Researcher: The target is a metal-sulfur cluster assembly factor from a Dehalococcoidia bacterium: MEEITKEELVEVIRAQLQDVYDPEFGFNIIELGLVYDIQVNDGVAEITMTFTTPFCPYGPALIEQTRLKVLEIPEITDVKVNITFDPPWDPRVHASEDVKLLLGMTGITSLLAGGGEDLD

The starting binder is this nanobody: QVQLQESGGGLVQAGGSLRLSCAASGRTDSIAAFGWFRQAPGTEREFVAAILWINDRTYYADSVKGRFTISIDKAKNTVYLQMNSLKPEDTAVYYCAAFVQRRGSPLRVYWGQGTQVTVSS

Predicted structure:
């Protein structure tokens, strides 16, 4: 019987990544929706993520911060960070509800308006 | 643990101007953004404007672009909304919001009590 399930370890990884911040917005990469997938197998974490822009000058530092934060977890022995722009980052889809609220992109407005993205 | 106090609302003729202020107090060390929202009777609270702490980038609802300006005084933990060319449809209670991003935690939103803005024809 495992002390921690794979699903539990993924959630530990996700919690650690709340301490990795995008320097252009000042929000963590989980709140921004920059982390697309987290997989863990045999102590190896594989993080699939993106940047707020394809030309992000902070990309390498963000990758390294992500890797180092996940490596703090005792069950993790190696971390692979995959960068993708497919799909392109879209805060209207990917960001947390509070980030969407701040940016005027909440689903609440869209749901109430019957799909109008810029109607309030 | 952030408290927000709005001021500057009131009654104004259409075409007029008002300036709203919102002062943040308490544990203000991790404010990542301020926002202004409004709610008219019988409607949902809607986004008006926001400003990011880190770089002063601003965001506006389409209905207020070119008429409203959000600004921040970081030394005073105070956000402002300059409202020009006011229209009757701008009548609402205006709420200040502070978006707090603490280390390792979800984003938290704190709300003020609101200030009434009434624009008469």
């Amino acid at each position: 019987m495992e002390e921690i399930t794979k699903e539990e370890l993924v959630e530990v990884i996700r919690a650690q990544l709340q301490d990795v911040y995008d320097p252009e917005f000042g929000f963590n990469i989980i709140e921004l929706g920059l982390v697309y997938d987290i997989q863990v197998n045999d102590g190896v974490a594989e993080i699939t993520m993106t940047f707020t822009t394809p030309f992000c000058p902070y990309g390498p530092a963000l990758i390294e911060q992500t890797r180092l934060k996940v490596l703090e977890i005792p069950e993790i022995t190696d971390v692979k960070v995959n960068i993708t722009f497919d799909p392109p980052w879209d805060p209207r889809v990917h960001a947390s509800e509070d980030v969407k609220l701040l940016l005027g992109m909440t689903g609440i407005t869209s749901l109430l308006a019957g799909g109008g993205e810029d109607l309030d | 643990q952030v408290q927000l106090q709005e001021s500057g609302g009131g009654l104004v003729q259409a075409g007029g101007s008002l300036r709203l202020s919102c002062a943040a107090s308490g544990r203000t060390d991790s404010i990542a953004a301020f926002g202004w929202f409004r709610q008219a009777p019988g409607t949902e609270r809607e986004f008006v404007a926001a400003i990011l702490w880190i770089n002063d980038r601003t965001y506006y609802a389409d209905s207020v672009k070119g008429r409203f300006t959000i600004s921040i005084d970081k030394a005073k933990n105070t956000v402002y909304l300059q409202m020009n060319s006011l229209k009757p449809e701008d009548t609402a209670v205006y709420y200040c919001a502070a978006f707090v991003q603490r280390r390792g935690s979800p984003l938290r939103v704190y709300w003020g009590q609101g200030t009434q803005v009434t624009v008469s024809s």

Where does it sit?

Modeller: On a target loop that includes Tyr21 and Pro23 through Asn28, and on helical residues including Asp19, Glu31, Asp98 and Leu101 through Leu103. Numbering is sequential along each chain, with no antibody scheme. All structures and outcomes here come from computation, not experiment.

Researcher: The first step is Y59T/L107F. Binder Tyr59, in CDR2, rests on target Leu103. Leu107, in CDR3, lies against target Phe27, Glu31, Asp98 and Val99, with a backbone hydrogen bond to Glu31. What happens?

Modeller: The pair is expected to hurt, and the starting design remains the running best. No reliable pose emerges. Threonine may be too short, or phenylalanine too bulky.

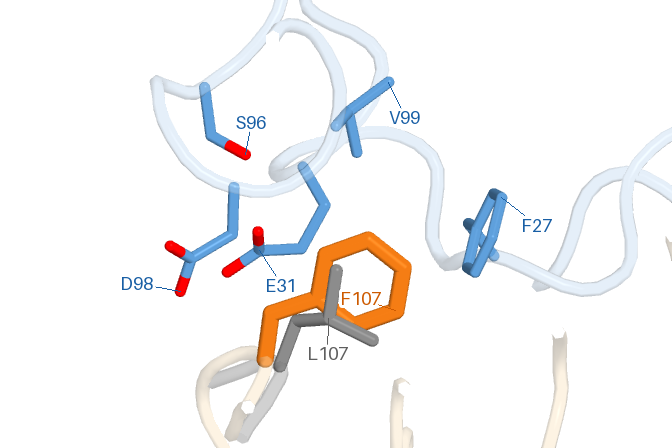
L107F overlaid on the earlier pose near target Phe27, Glu31 and Asp98, with the old side chain gray, the new one orange and target residues blue. The close-ups each come from a single predicted structure, whose polar contacts are dashed; the description keeps to bonds found in a majority of the models.

Researcher: What about A32S/R57T? Binder Ala32, in CDR1, touches target Phe27, while Arg57, in CDR2, has no stable partner.

Modeller: This comes out ahead in the prediction and becomes the running best. Ser32 still meets Phe27, Thr57 has no stable partner either, and binder Leu52 loses its contact with Phe27. The contacts don't explain the gain.

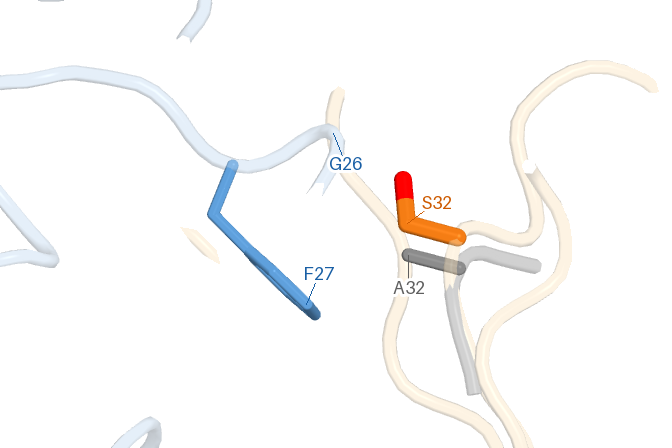
A32S beside target Gly26 and Phe27.

Researcher: And R102E/R103Y, in CDR3? Binder Arg102 grazes target Tyr21. Arg103 forms a salt bridge with target Asp19 but sits close to target Lys69.

Modeller: The predicted effect is positive, so both substitutions are carried forward. Glu102 only brushes Asp19 and Tyr21. Tyr103 lies against Asp19 without a salt bridge, and binder Leu107 loses its backbone bond to target Glu31. Removing positive charge near Lys69 may outweigh those losses, though neither substitution is isolated.

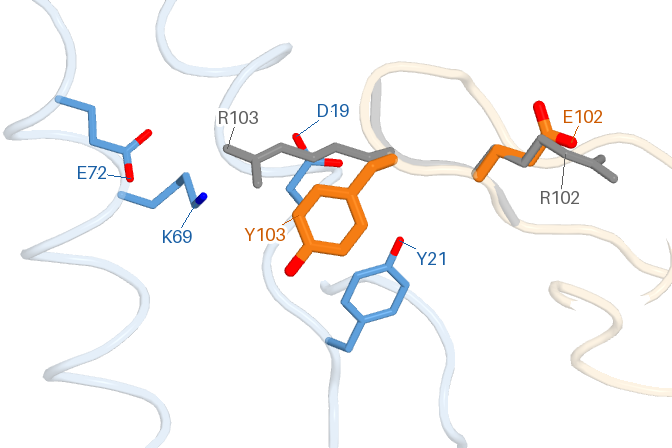
R102E/R103Y with target Asp19, Tyr21 and Lys69.

Researcher: How does Q101G/Y103F fare? Binder Gln101, in CDR3, packs against target Tyr21 and Phe27 and hydrogen-bonds to Asn28 and the Gly26 and Asn28 backbone. Tyr103 rests on target Asp19.

Modeller: It falls far behind the running best in the prediction, with no dependable pose. Glycine has no side chain to make those bonds, which probably matters more than tyrosine's lost hydroxyl.

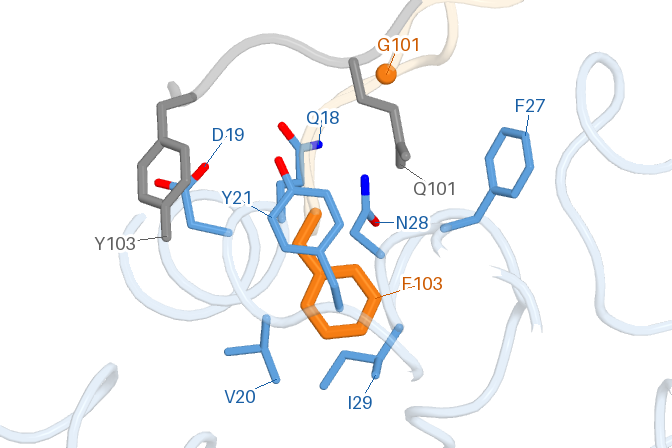
Q101G/Y103F overlaid on the earlier pose near target Asp19, Tyr21, Phe27 and Asn28.

Researcher: Consider S30G/Y59F. Binder Ser30, in CDR1, makes no lasting contact, and Tyr59 leans on target Leu103.

Modeller: These are predicted to boost binding, and the running best takes both. Gly30 makes no lasting contact either, while Phe59 stays on Leu103. A ring without a hydroxyl may suit that nonpolar neighbour, or glycine may let CDR1 settle more easily.

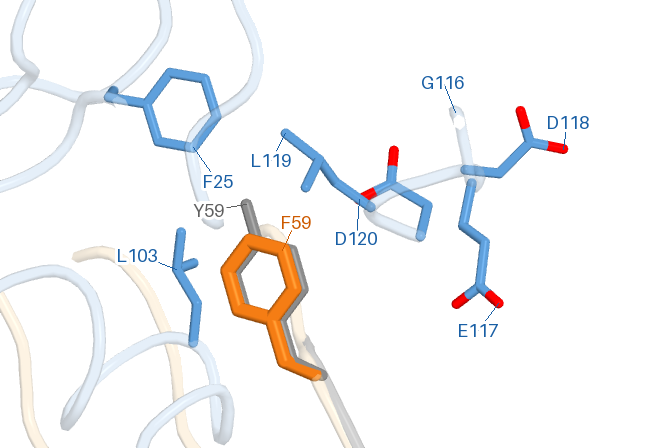
Y59F near target Phe25 and Leu103.

Researcher: What of F34W/Y103D? Binder Phe34, in CDR1, hardly reaches target Leu102, and Tyr103 lies on target Asp19.

Modeller: The predicted effect is strongly negative. Trp34 still hardly reaches Leu102. Asp103 gains a hydrogen bond to target Tyr21 but brings its negative charge near Asp19, and binder Gln101 loses a hydrogen bond to target Asn28. Repulsion between the aspartates is a plausible cause.

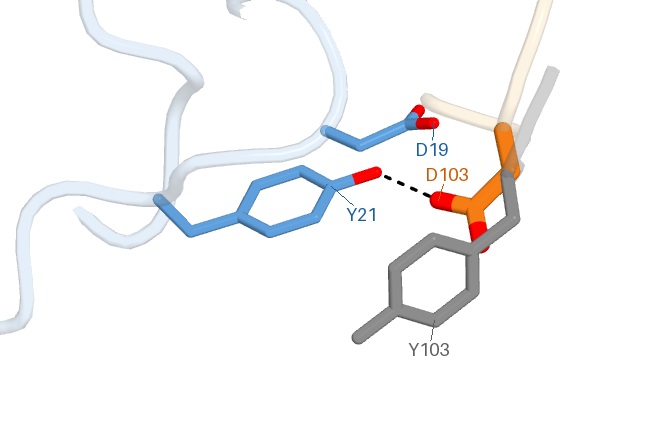
Y103D with target Asp19 and Tyr21.

Researcher: Then Y103K/S105D? Binder Tyr103 contacts target Asp19, and Ser105, also in CDR3, skims target Gln18.

Modeller: That is expected to hurt considerably. Lys103 rests on Asp19 but is close to target Lys69, and Asp105 only skims Gln18. Binder Leu107 regains its backbone bond to target Glu31, while binder Ala33 loses target Phe27. With opposite charges nearby, position 103 may be best left neutral.

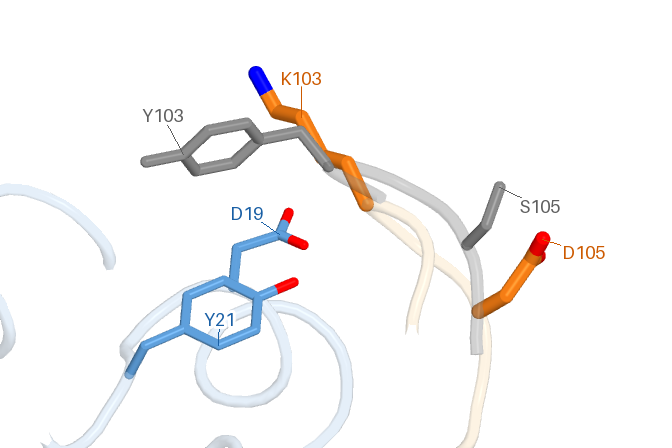
Y103K/S105D near target Asp19 and Tyr21.

Researcher: Take N55G/V109F. Binder Asn55, in CDR2, hydrogen-bonds to the backbone of target Glu24, and Val109, in CDR3, sits against target Asp98.

Modeller: It is predicted to diminish binding sharply, and the placement becomes uncertain. Glycine gives up a hydrogen-bonding side chain, and phenylalanine may crowd Asp98. Either could be responsible.

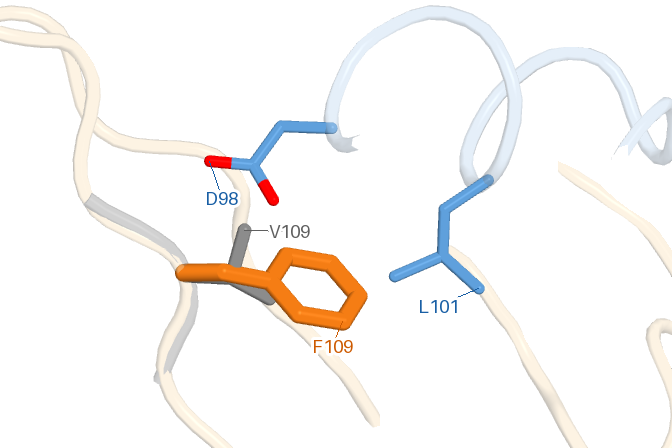
V109F overlaid on the earlier pose near target Asp98 and Leu101.

Researcher: What does L52Y/P106L do? Binder Leu52, in CDR2, presses on target Phe25, and Pro106, in CDR3, just brushes target Gln18.

Modeller: The prediction puts it far behind, without a trustworthy pose. Tyrosine might not fit beside Phe25, and losing proline could loosen CDR3.

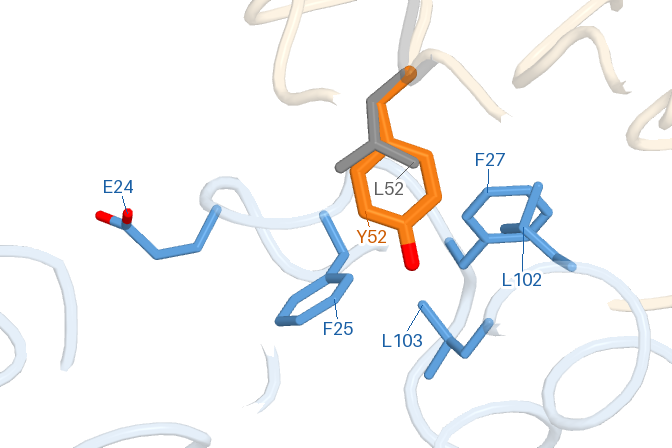
L52Y overlaid on the earlier pose near target Phe25, Phe27 and Leu102.

Researcher: And F59Y/Q101R? Binder Phe59 touches target Leu103, while Gln101 meets target Tyr21, Gly26, Phe27 and Asn28.

Modeller: The predicted effect is very negative, and no pose is reliable. Earlier designs dock well in the models with Tyr59, so Arg101 is the likelier cause. Its long, charged side chain may be unable to reproduce glutamine's hydrogen bonds.

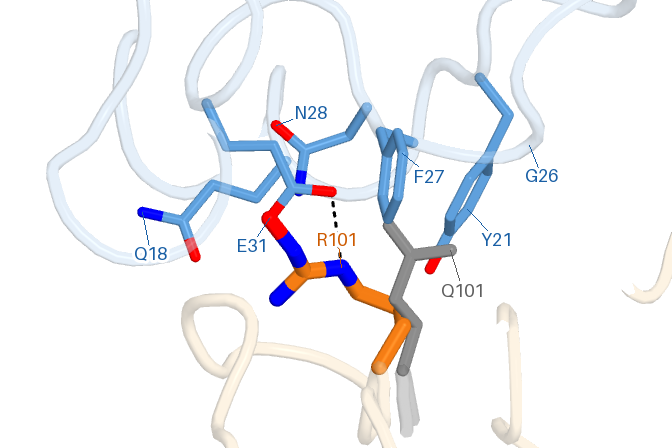
Q101R near target Tyr21, Gly26, Phe27 and Asn28.

Researcher: How about Q101R/Y103R? Binder Gln101 holds that same target loop, and Tyr103 rests on target Asp19.

Modeller: Expect it to hurt badly, again with no convincing pose. The starting design accommodates Arg103, so suspicion again falls on position 101, although positive charge near target Lys69 may contribute.

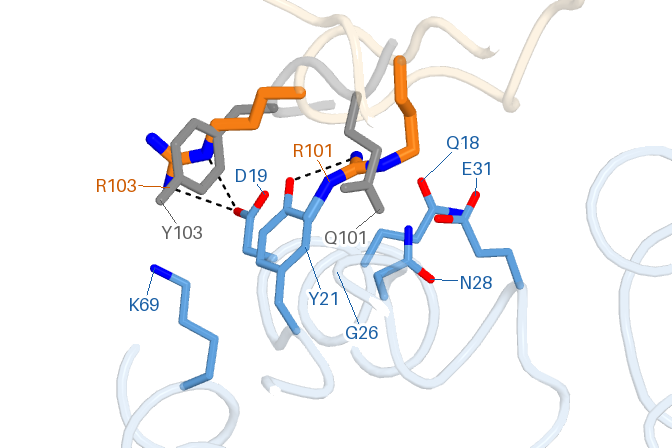
Q101R/Y103R with target Asp19, Tyr21, Asn28 and Lys69.

Researcher: What happens with S32M/Y103V? Binder Ser32 touches target Phe27, and Tyr103 touches target Asp19.

Modeller: Binding is predicted to diminish greatly, and the nanobody finds no clear placement. Methionine may need more room than Phe27 allows, and valine may fall short of Asp19.

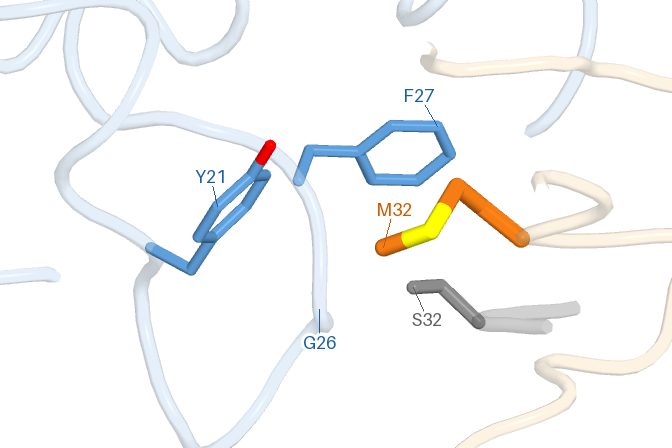
S32M beside target Tyr21, Gly26 and Phe27.

Researcher: Consider I54Y/S105W. Binder Ile54, in CDR2, nestles against target Pro23, Phe25 and Gly26, and Ser105 grazes target Gln18.

Modeller: This step comes out far behind in the prediction, with its pose unresolved. Both substitutions add large rings, which may not fit so near the target.

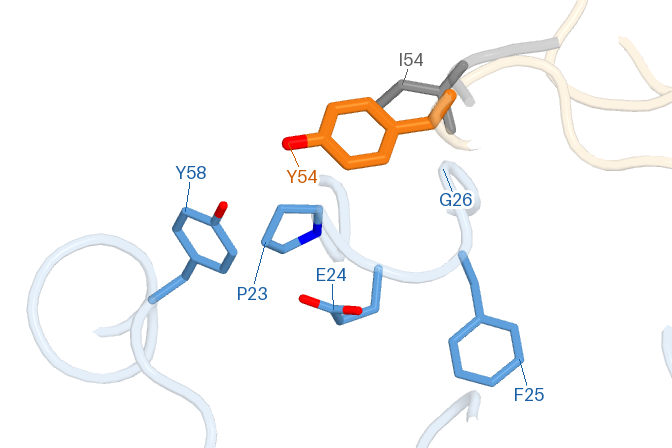
I54Y near target Pro23, Phe25 and Gly26.

Researcher: And S32F/F34R, in CDR1? Binder Ser32 meets target Phe27, while Phe34 scarcely touches target Leu102.

Modeller: A large negative effect is predicted, with no credible pose. Phe32 could crowd Phe27. Position 34 may help support the nanobody's own fold, a role poorly suited to charged arginine.

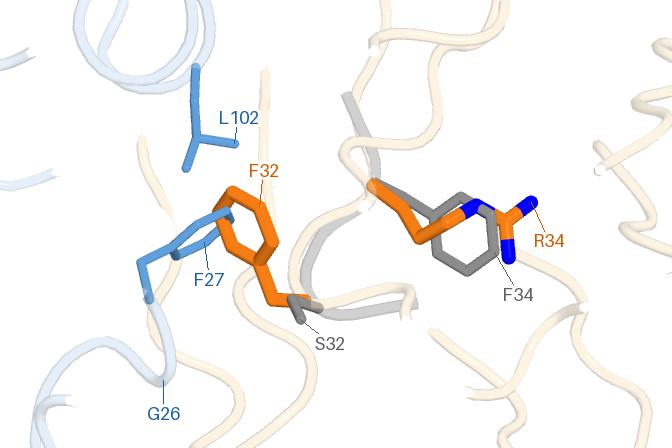
S32F/F34R overlaid on the earlier pose near target Phe27 and Leu102.

Researcher: What about N55T/S105K? Binder Asn55 bonds to the target's Glu24 backbone, and Ser105 lightly touches target Gln18.

Modeller: The pair is expected to hurt a great deal. Thr55 keeps the hydrogen bond and also packs against Glu24, while Lys105 finds no stable partner. Binder Leu107 regains its bond to target Glu31, but binder Ile54 loses target Pro23 and Gly26, and binder Ala33 loses target Phe27. That looser grip on the loop may explain the drop.

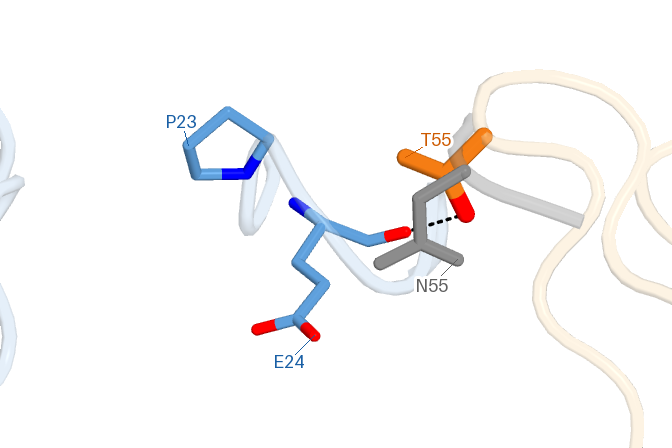
N55T with target Pro23 and Glu24.

Researcher: How does T57Y/F59P fare? Binder Thr57 has no lasting contact, and Phe59 rests on target Leu103.

Modeller: It is predicted to diminish binding substantially. Tyr57 and Pro59 both touch Leu103, and binder Leu52 regains target Phe27. However, binder Ala33 loses Phe27, and binder Phe99 loses both Phe27 and target Leu101. Proline may distort its strand and shift the central packing.

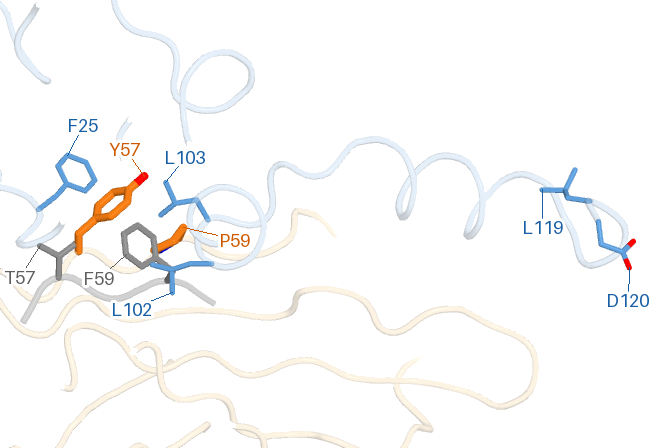
T57Y/F59P near target Phe25, Leu102 and Leu103.

Researcher: And S32I/F99N? Binder Ser32 contacts target Phe27, and Phe99, in CDR3, lies against target Phe27, Leu101 and Leu102.

Modeller: In the prediction it lands far behind, lacking a reliable pose. Small, polar asparagine probably cannot replace a ring among those hydrophobic residues, and isoleucine may be too large at 32.

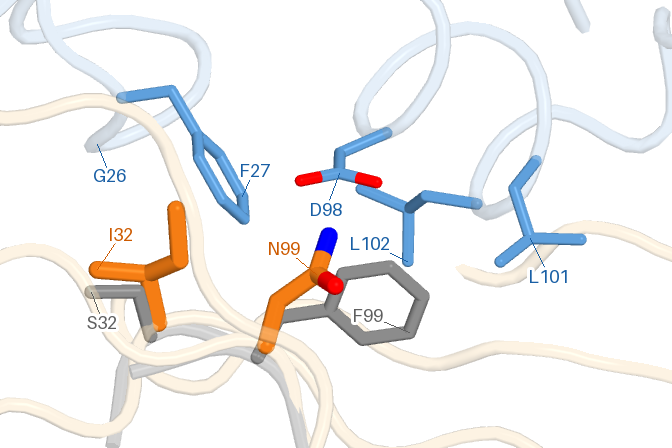
S32I/F99N overlaid on the earlier pose near target Phe27, Leu101 and Leu102.

Researcher: Which design is best overall?

Modeller: The one carrying S30G/A32S/R57T/Y59F/R102E/R103Y. It comes out far ahead of the start in the prediction, with a confidently modelled interface: QVQLQESGGGLVQAGGSLRLSCAASGRTDGISAFGWFRQAPGTEREFVAAILWINDTTFYADSVKGRFTISIDKAKNTVYLQMNSLKPEDTAVYYCAAFVQEYGSPLRVYWGQGTQVTVSS

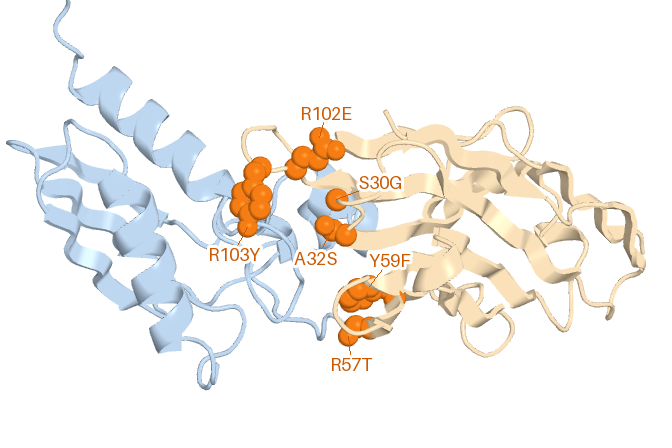
The whole final complex, with the target pale blue, the binder pale orange and side chains that differ from the start as orange spheres.

Researcher: So what does this target want from a binder?

Modeller: The predictions favor hydrophobic cover for its Phe27 and its Leu101 to Leu103 stretch. Binder Phe99 spans the two, supported by Ala33, Ala50, Phe59 and framework residues Phe37, Phe47 and Trp111. Aliphatic side chains fit the edges: binder Leu52 and Ile54 at target Phe25, and binder Leu107 and Val109 at target Asp98.

They also favor neutral hydrogen-bonding groups for the target's loop, with binder Gln101 reaching Gly26 and Asn28, and binder Asn55 reaching Glu24. Binder position 32 seems to need a small residue, and 103 an uncharged one such as tyrosine, against target Asp19.

They argue against charge at binder position 103, replacing Gln101 or Phe99, proline at 59, and extra bulk at 32, 52, 54, 107 or 109. Every step pairs substitutions, so these preferences for single positions remain inferences.